# Mutating a nanobody against a DUF2794 protein

The surface this nanobody covered had three parts: a helix, the neighboring edge of a β-sheet, and loops on either side. It belonged to a DUF2794 domain-containing protein from Rhodobacterales.

Target sequence: MTFTQLHQPFPEQVSFHRTELSVIMSLYGRMVAAGEWRDYGISSLRDFAVFSIFKRTAENPIYKIEKRPKLRMKQGQYALVGIDGQVLKRGNDLKSVLRVLERKLIRIVD

Starting nanobody: DVQLQASGGGSVQAGGSLRLSCVASQNISNGLNMGWYRQVPGSQRERVALIDLFGISYAGSVEGRFTISRDNAKNSIYLQMNNLKPEDSAVYYCRALLSGLYWGQGTQVTVSS

In silico complex, binder last:
């Protein structure tokens, strides 16, 4: 008895793979070094995962990078979302979705 | 929504040790950005220790005496506080940055001479 069957640490959740995190964190590190971003948060939820980007920690995120696997066969499982909640780019190639932010980095540094 | 439950505070004499714990209601194994802050009445909360994907950082006043750690199996972070000083007396708060900023309830630490 008492092998306990009671423990369910968390229901199944969407999360970023380590290769996806590597792509995101490479961009994040460059933006922090440029002084544009200050902090980040990660949430893993039932239907999606989100990497939130903060310019000021106590305020709303200025960007969110979302992964929604159920949209893979539609308009794409990755999205970049802006401060007002609008989808800035969606697709199945995470690097292509994040290219919008990389273009902003080039303008700031140049 | 997220809940953070902090515990482990108490009273000790100077030179003593305490271990604070914070249990999260959301899975923290995906590189959660978490840490400990403390507050003395009449002052702003100040950073004590942070742990995230890039590593661990400490406030200078506690470096070498305090250690933050994470246990993903228990969905918890800890603050081991050694060689405690009266200046460490404060309410300690667990904090997480997820889709927003979340604070746990404070736990009182009191260090007497």

On the target, the helical part included Leu21, Met25 and Tyr28, the strand ran from Asp39 to Ser44, and the loops supplied Phe10, Thr57 and Ala58. Numbering is sequential along each chain, not by an antibody scheme.

All structures and mutation effects here were predicted by computer, not measured. Every mutation was in the nanobody, and each mutant was built on and compared with the best design so far, the incumbent.

1. N27S+G31I+N33Y scored far below the starting design. In CDR1, Asn27 had touched the target's Phe10, Gly31 had grazed its Tyr40 and Ile42, and Asn33 had hydrogen-bonded to its Asp39 and Tyr40 backbone. The mutant could not be placed reliably, and no single mutation could be blamed.

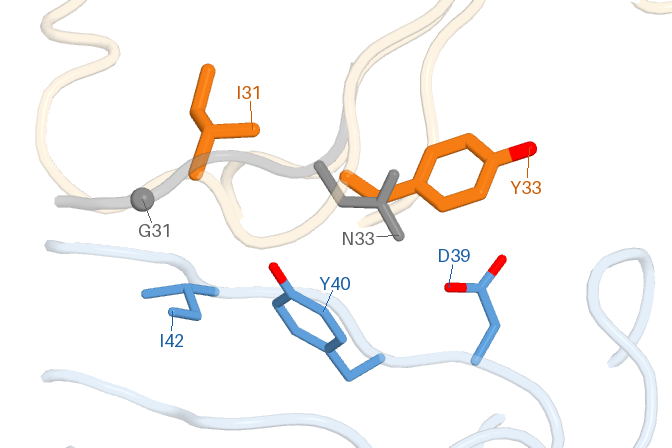
N33Y and G31I laid onto the earlier pose by target Asp39, Tyr40 and Ile42, with old side chains gray, new ones orange and target residues blue. These views use one predicted model apiece and draw its polar contacts as dashes; only those that persist from model to model count as bonds in the text.

2. L53V sharply decreased predicted affinity. Leu53, in CDR2, had rested against the target's Met25 and Tyr40, with a backbone hydrogen bond to the latter. Valine left the docking uncertain, perhaps because it was too short to cover this hydrophobic patch.

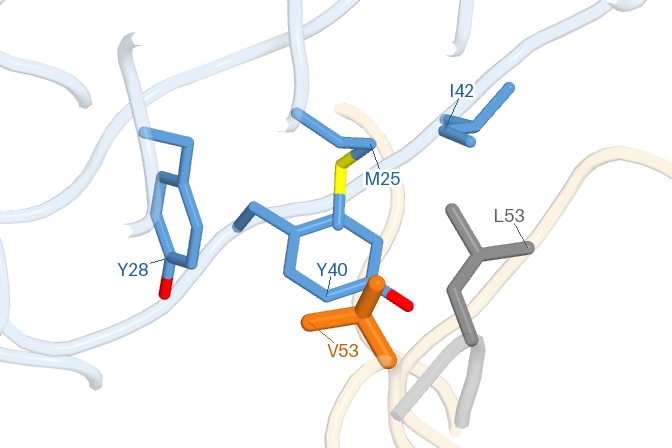
L53V laid onto the earlier pose by target Met25, Tyr28, Tyr40 and Ile42.

3. L101E was predicted to be very harmful. Leu101, in CDR3, had leaned on the target's Ala58, and with glutamate no dependable complex emerged. A charge was probably a poor partner for alanine's methyl group.

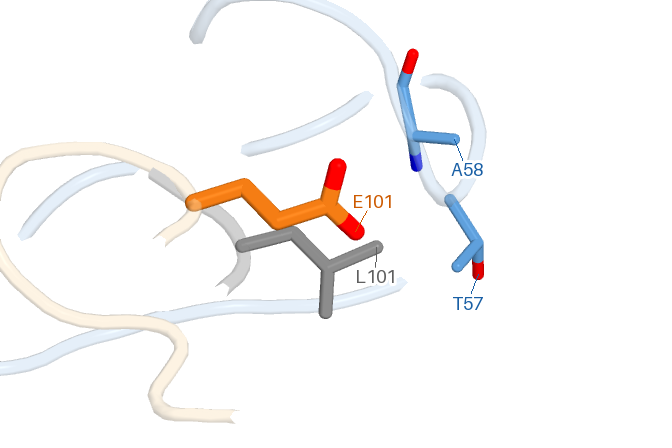
L101E near target Thr57 and Ala58.

4. L32W came out behind in the prediction. Neither side chain at this CDR1 position held a steady target contact, and the nanobody's Leu53 actually gained one with the target's Leu21. The contacts did not explain the decline, and the starting design remained the incumbent.

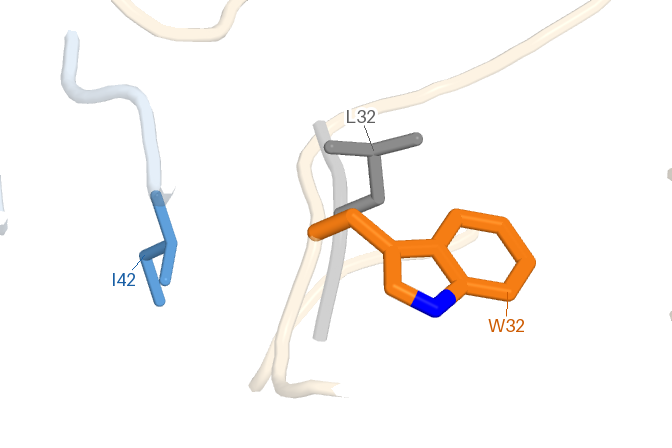
L32W near target Ile42.

5. L53W increased predicted affinity and became the incumbent. Tryptophan kept the backbone bond to the target's Tyr40 and the contact with Met25, while trading packing against Tyr40 for Leu21 and Ser22. Its broad ring plausibly covered more of the helix. The nanobody's Gln26 also gained a hydrogen bond to the target's Ser43.

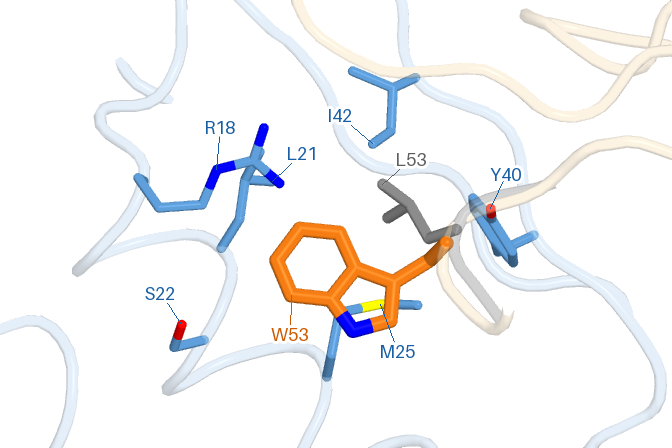
L53W among target Arg18, Leu21, Ser22, Met25 and Tyr40.

6. D52N scored above the incumbent and was carried forward with L53W. Both aspartate and asparagine at this CDR2 position lay against the target's Tyr40; shedding a negative charge near its Asp39 may have helped. Elsewhere, the nanobody's Gln26 moved its hydrogen bonding from Ser43 to the backbone of the target's Ile42 and Ser44, while Asn27 and Asn30 lost contacts with the target's Phe10 and Ser15.

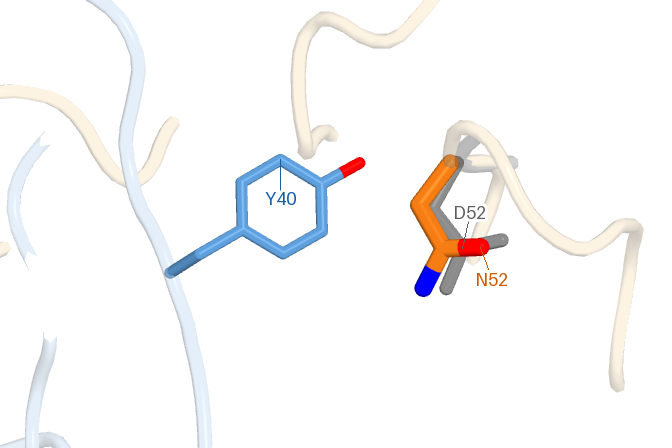
D52N beside target Tyr40.

7. W53V was predicted to destabilize the complex severely. Valine touched the target's Met25 and Tyr40 and kept the backbone bond, but gave up Leu21 and Ser22. The nanobody's Gln26 also lost its strand contacts, although Asn30 found new partners. Valine had now fared badly here twice, suggesting that reach mattered as well as hydrophobicity.

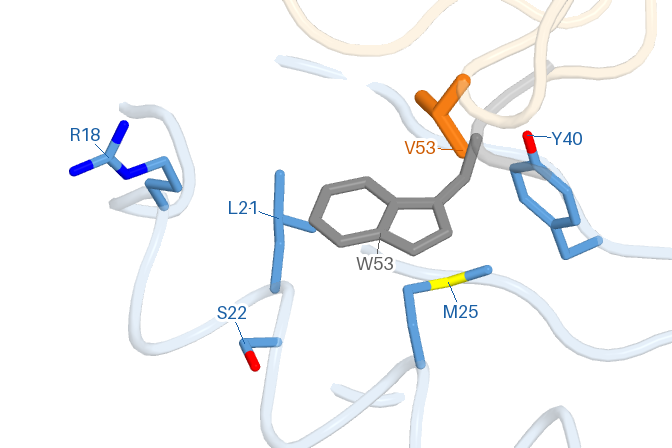
W53V among target Arg18, Leu21, Ser22, Met25 and Tyr40.

8. N33V scored about level with the incumbent and was not kept. Asparagine's hydrogen bonds to the target's Asp39 and Tyr40 disappeared, and the nanobody docked differently, with valine against the target's Leu105 and Val109. The tie therefore did not show that valine suited the original site.

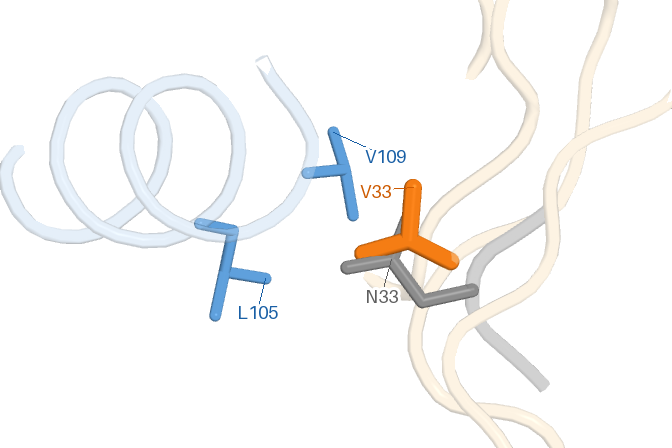
N33V by target Leu105 and Val109, with the old binder laid onto the new pose.

9. L32I left predicted affinity essentially unchanged. In the incumbent, Leu32 now rested on the target's Ile42, whereas isoleucine only brushed Ile42 and Tyr40. That contact apparently contributed little.

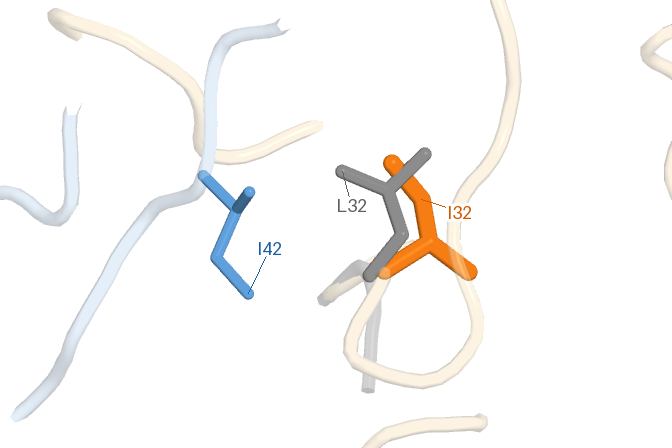
L32I near target Ile42.

10. L32F was predicted to be harmless, but brought no gain. Phenylalanine kept leucine's contact with the target's Ile42 and added Ser43, while the nanobody's Gln26 lost its bond to the Ile42 backbone. These changes may have offset each other, and Leu32 stayed.

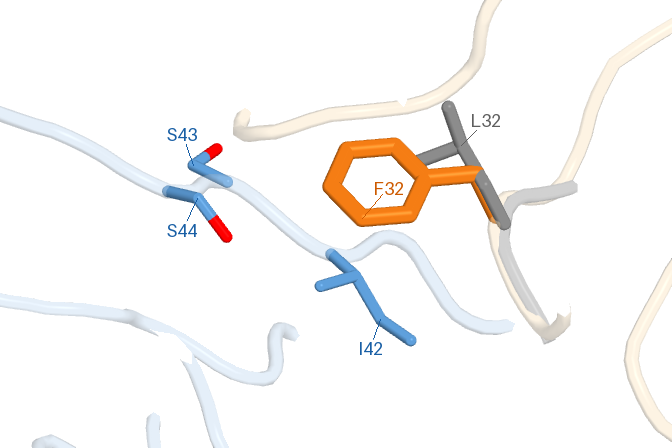
L32F beside target Ile42, Ser43 and Ser44.

11. S99Q came out even in the prediction. This CDR3 residue kept its backbone hydrogen bond to the target's Ser43, and the longer glutamine also touched Val50 and bonded to Lys64. The extra contacts brought no evident benefit.

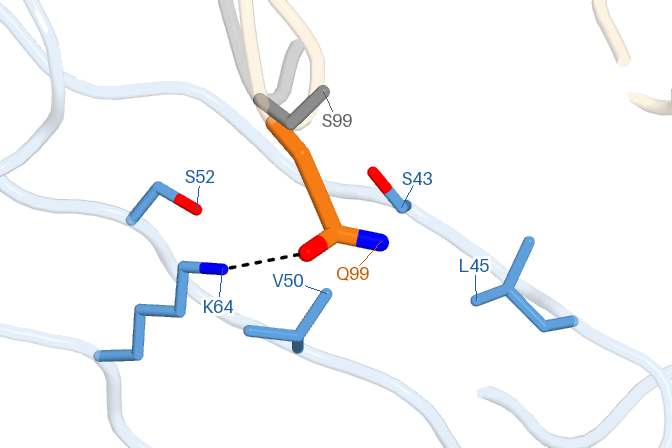
S99Q among target Ser43, Leu45, Val50, Ser52 and Lys64.

12. S99V made little difference to predicted affinity. The bond to the target's Ser43 survived the loss of serine's hydroxyl, as expected for one made by the nanobody's backbone.

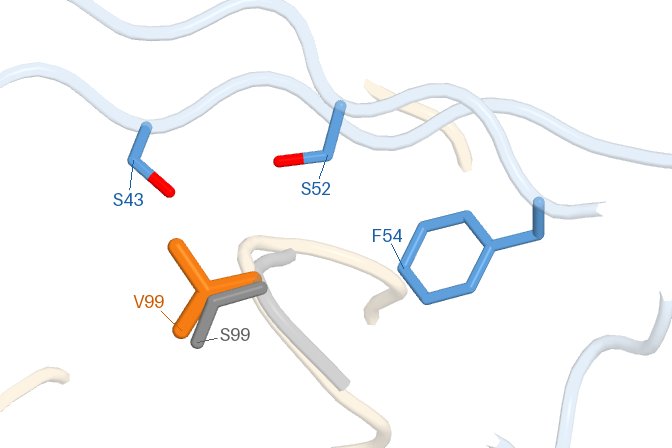
S99V near target Ser43, Ser52 and Phe54.

13. N33D+F54Y+L101Q fell far behind in the prediction, and the pose shifted. Residue 33 left the target's Asp39 and Tyr40 for Ile42 and Ser43. Residue 54, in CDR2, left the target's Met25, Tyr28 and Tyr40 for Phe16, Leu21 and Ile42. Residue 101 exchanged the target's Thr57 and Ala58 for its Phe54 and the Glu59 backbone. Repulsion between the new aspartate and Asp39 was one possible cause, but the three effects could not be separated.

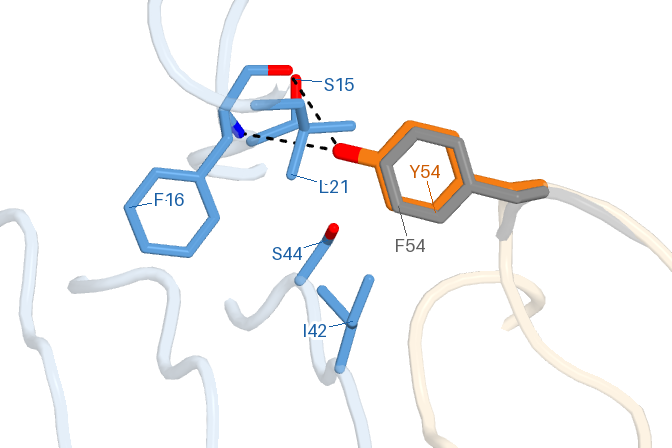
F54Y by target Phe16, Leu21 and Ile42, with the old binder laid onto the new pose.

14. N30F was predicted to be neutral. Both side chains at this CDR1 position only skimmed the target's Leu21, so the aromatic ring seemingly had little to grip.

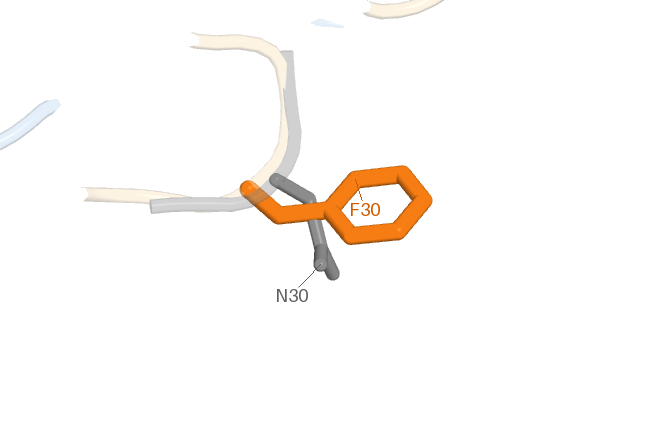
N30F, with no target residue close enough to draw.

15. N33E caused a large decrease in predicted affinity. Asparagine had bonded to the target's Asp39 and Tyr40 backbone, whereas glutamate gave no trustworthy docking. Its carboxylate cannot donate hydrogen bonds as an amide does, and would probably repel Asp39.

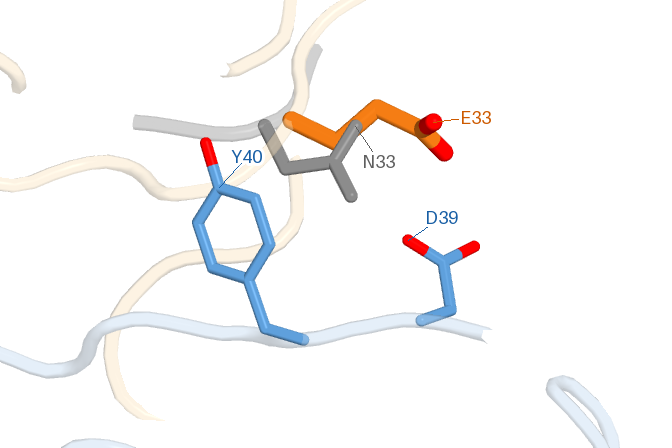
N33E laid onto the earlier pose by target Asp39 and Tyr40.

16. S99T scored much like the incumbent, which retained Ser99. Threonine preserved the backbone bond to the target's Ser43, as glutamine and valine had.

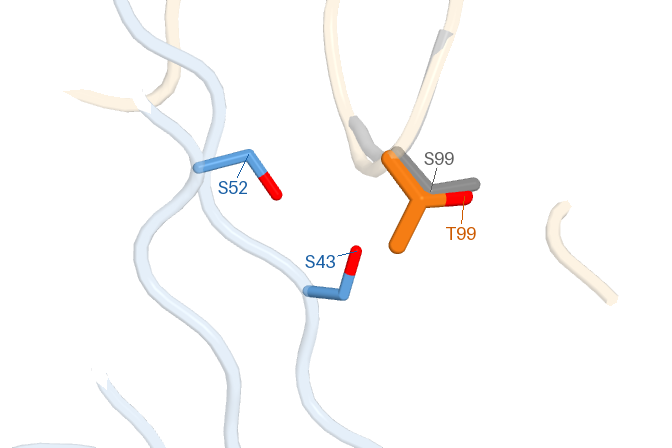
S99T near target Ser43 and Ser52.

17. W53Y+F54I+S99F was predicted to destabilize the complex greatly. Tyr53 kept the target's Met25 and the Tyr40 backbone bond but lost Leu21 and Ser22. Ile54 retained only Tyr28, dropping Met25 and Tyr40. Phe99 touched the target's Ser43, Leu45 and Val50 but lacked the backbone bond. Thinner coverage of the helix was a plausible cause, though no mutation was isolated.

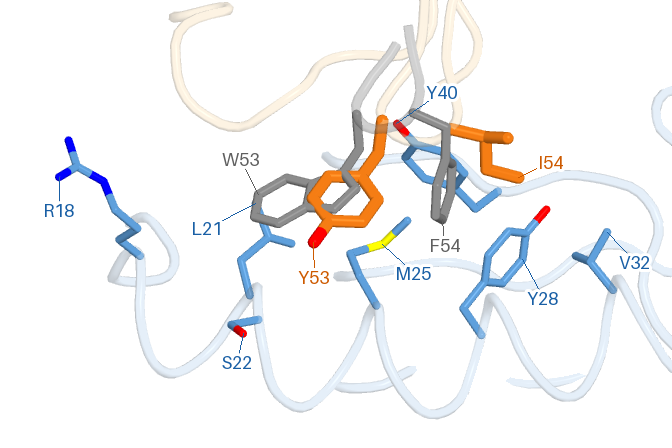
W53Y and F54I among target Leu21, Ser22, Met25, Tyr28 and Tyr40.

18. G31A+L32F+L98Q came out ahead in the prediction and replaced the incumbent. Ala31 kept glycine's backbone bond to the target's Tyr40 and added contact with Leu21, while Phe32 stayed on Ile42. In CDR3, Leu98 had only grazed the sheet, but Gln98 bonded to the target's Ile42 backbone and nestled against Ile42 and Ser43. The nanobody's Gln26 lost its strand contacts. Since L32F alone had been neutral, the gain probably involved G31A, L98Q or the combination.

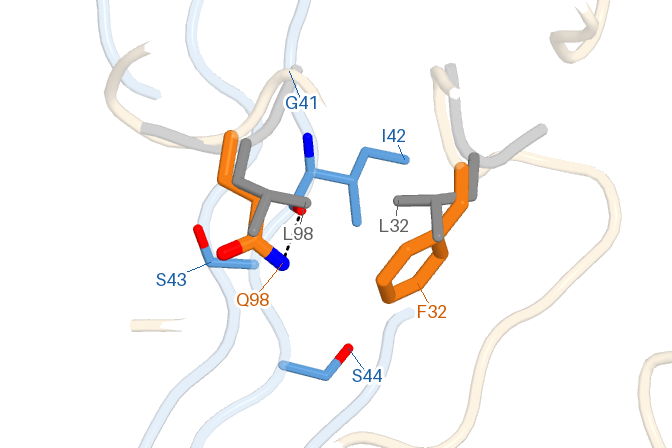
L98Q and L32F along target Gly41, Ile42, Ser43 and Ser44.

The best design overall carried G31A+L32F+D52N+L53W+L98Q. It scored far above the start, with a confidently predicted interface, although whether it really binds is unknown.

Final nanobody: DVQLQASGGGSVQAGGSLRLSCVASQNISNAFNMGWYRQVPGSQRERVALINWFGISYAGSVEGRFTISRDNAKNSIYLQMNNLKPEDSAVYYCRALQSGLYWGQGTQVTVSS

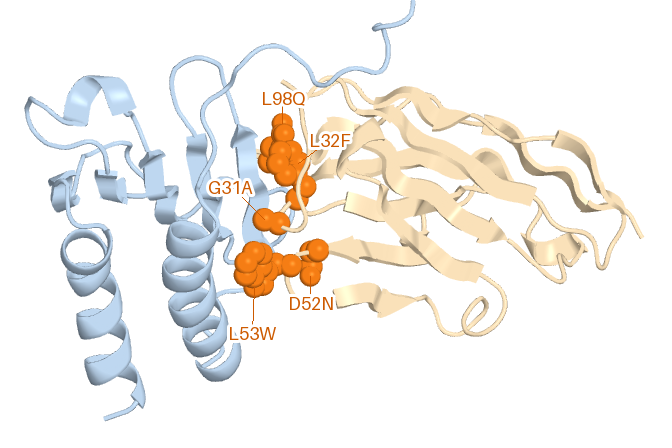
The final complex, with the target pale blue, the nanobody pale orange and side chains that differ from the start as orange spheres.

On the target's helix, the predictions favored broad hydrophobic side chains. Tryptophan was the best residue tried at nanobody position 53, finally covering Arg18, Leu21 and Met25, while valine did poorly. The nanobody's Phe54 covered Met25, Tyr28 and Tyr40, though it was never replaced on its own.

Along the target's strand, they favored neutral hydrogen-bonding partners: Asn33 for Asp39 and the Tyr40 backbone, and asparagine over aspartate at 52. Gln98, reaching the Ile42 backbone, and the small Ala31 were supported only as part of a combination. The nanobody's Leu97, never mutated, lay across the sheet and paired its backbone with the target's Ile42, while leucine at 101 suited the target's Ala58.

Nanobody positions 30, 32 and 99 tolerated several substitutions, although tryptophan at 32 was unfavorable. Above all, the predictions argued for keeping a large side chain at 53 and avoiding negative charge at 33, 52 and 101.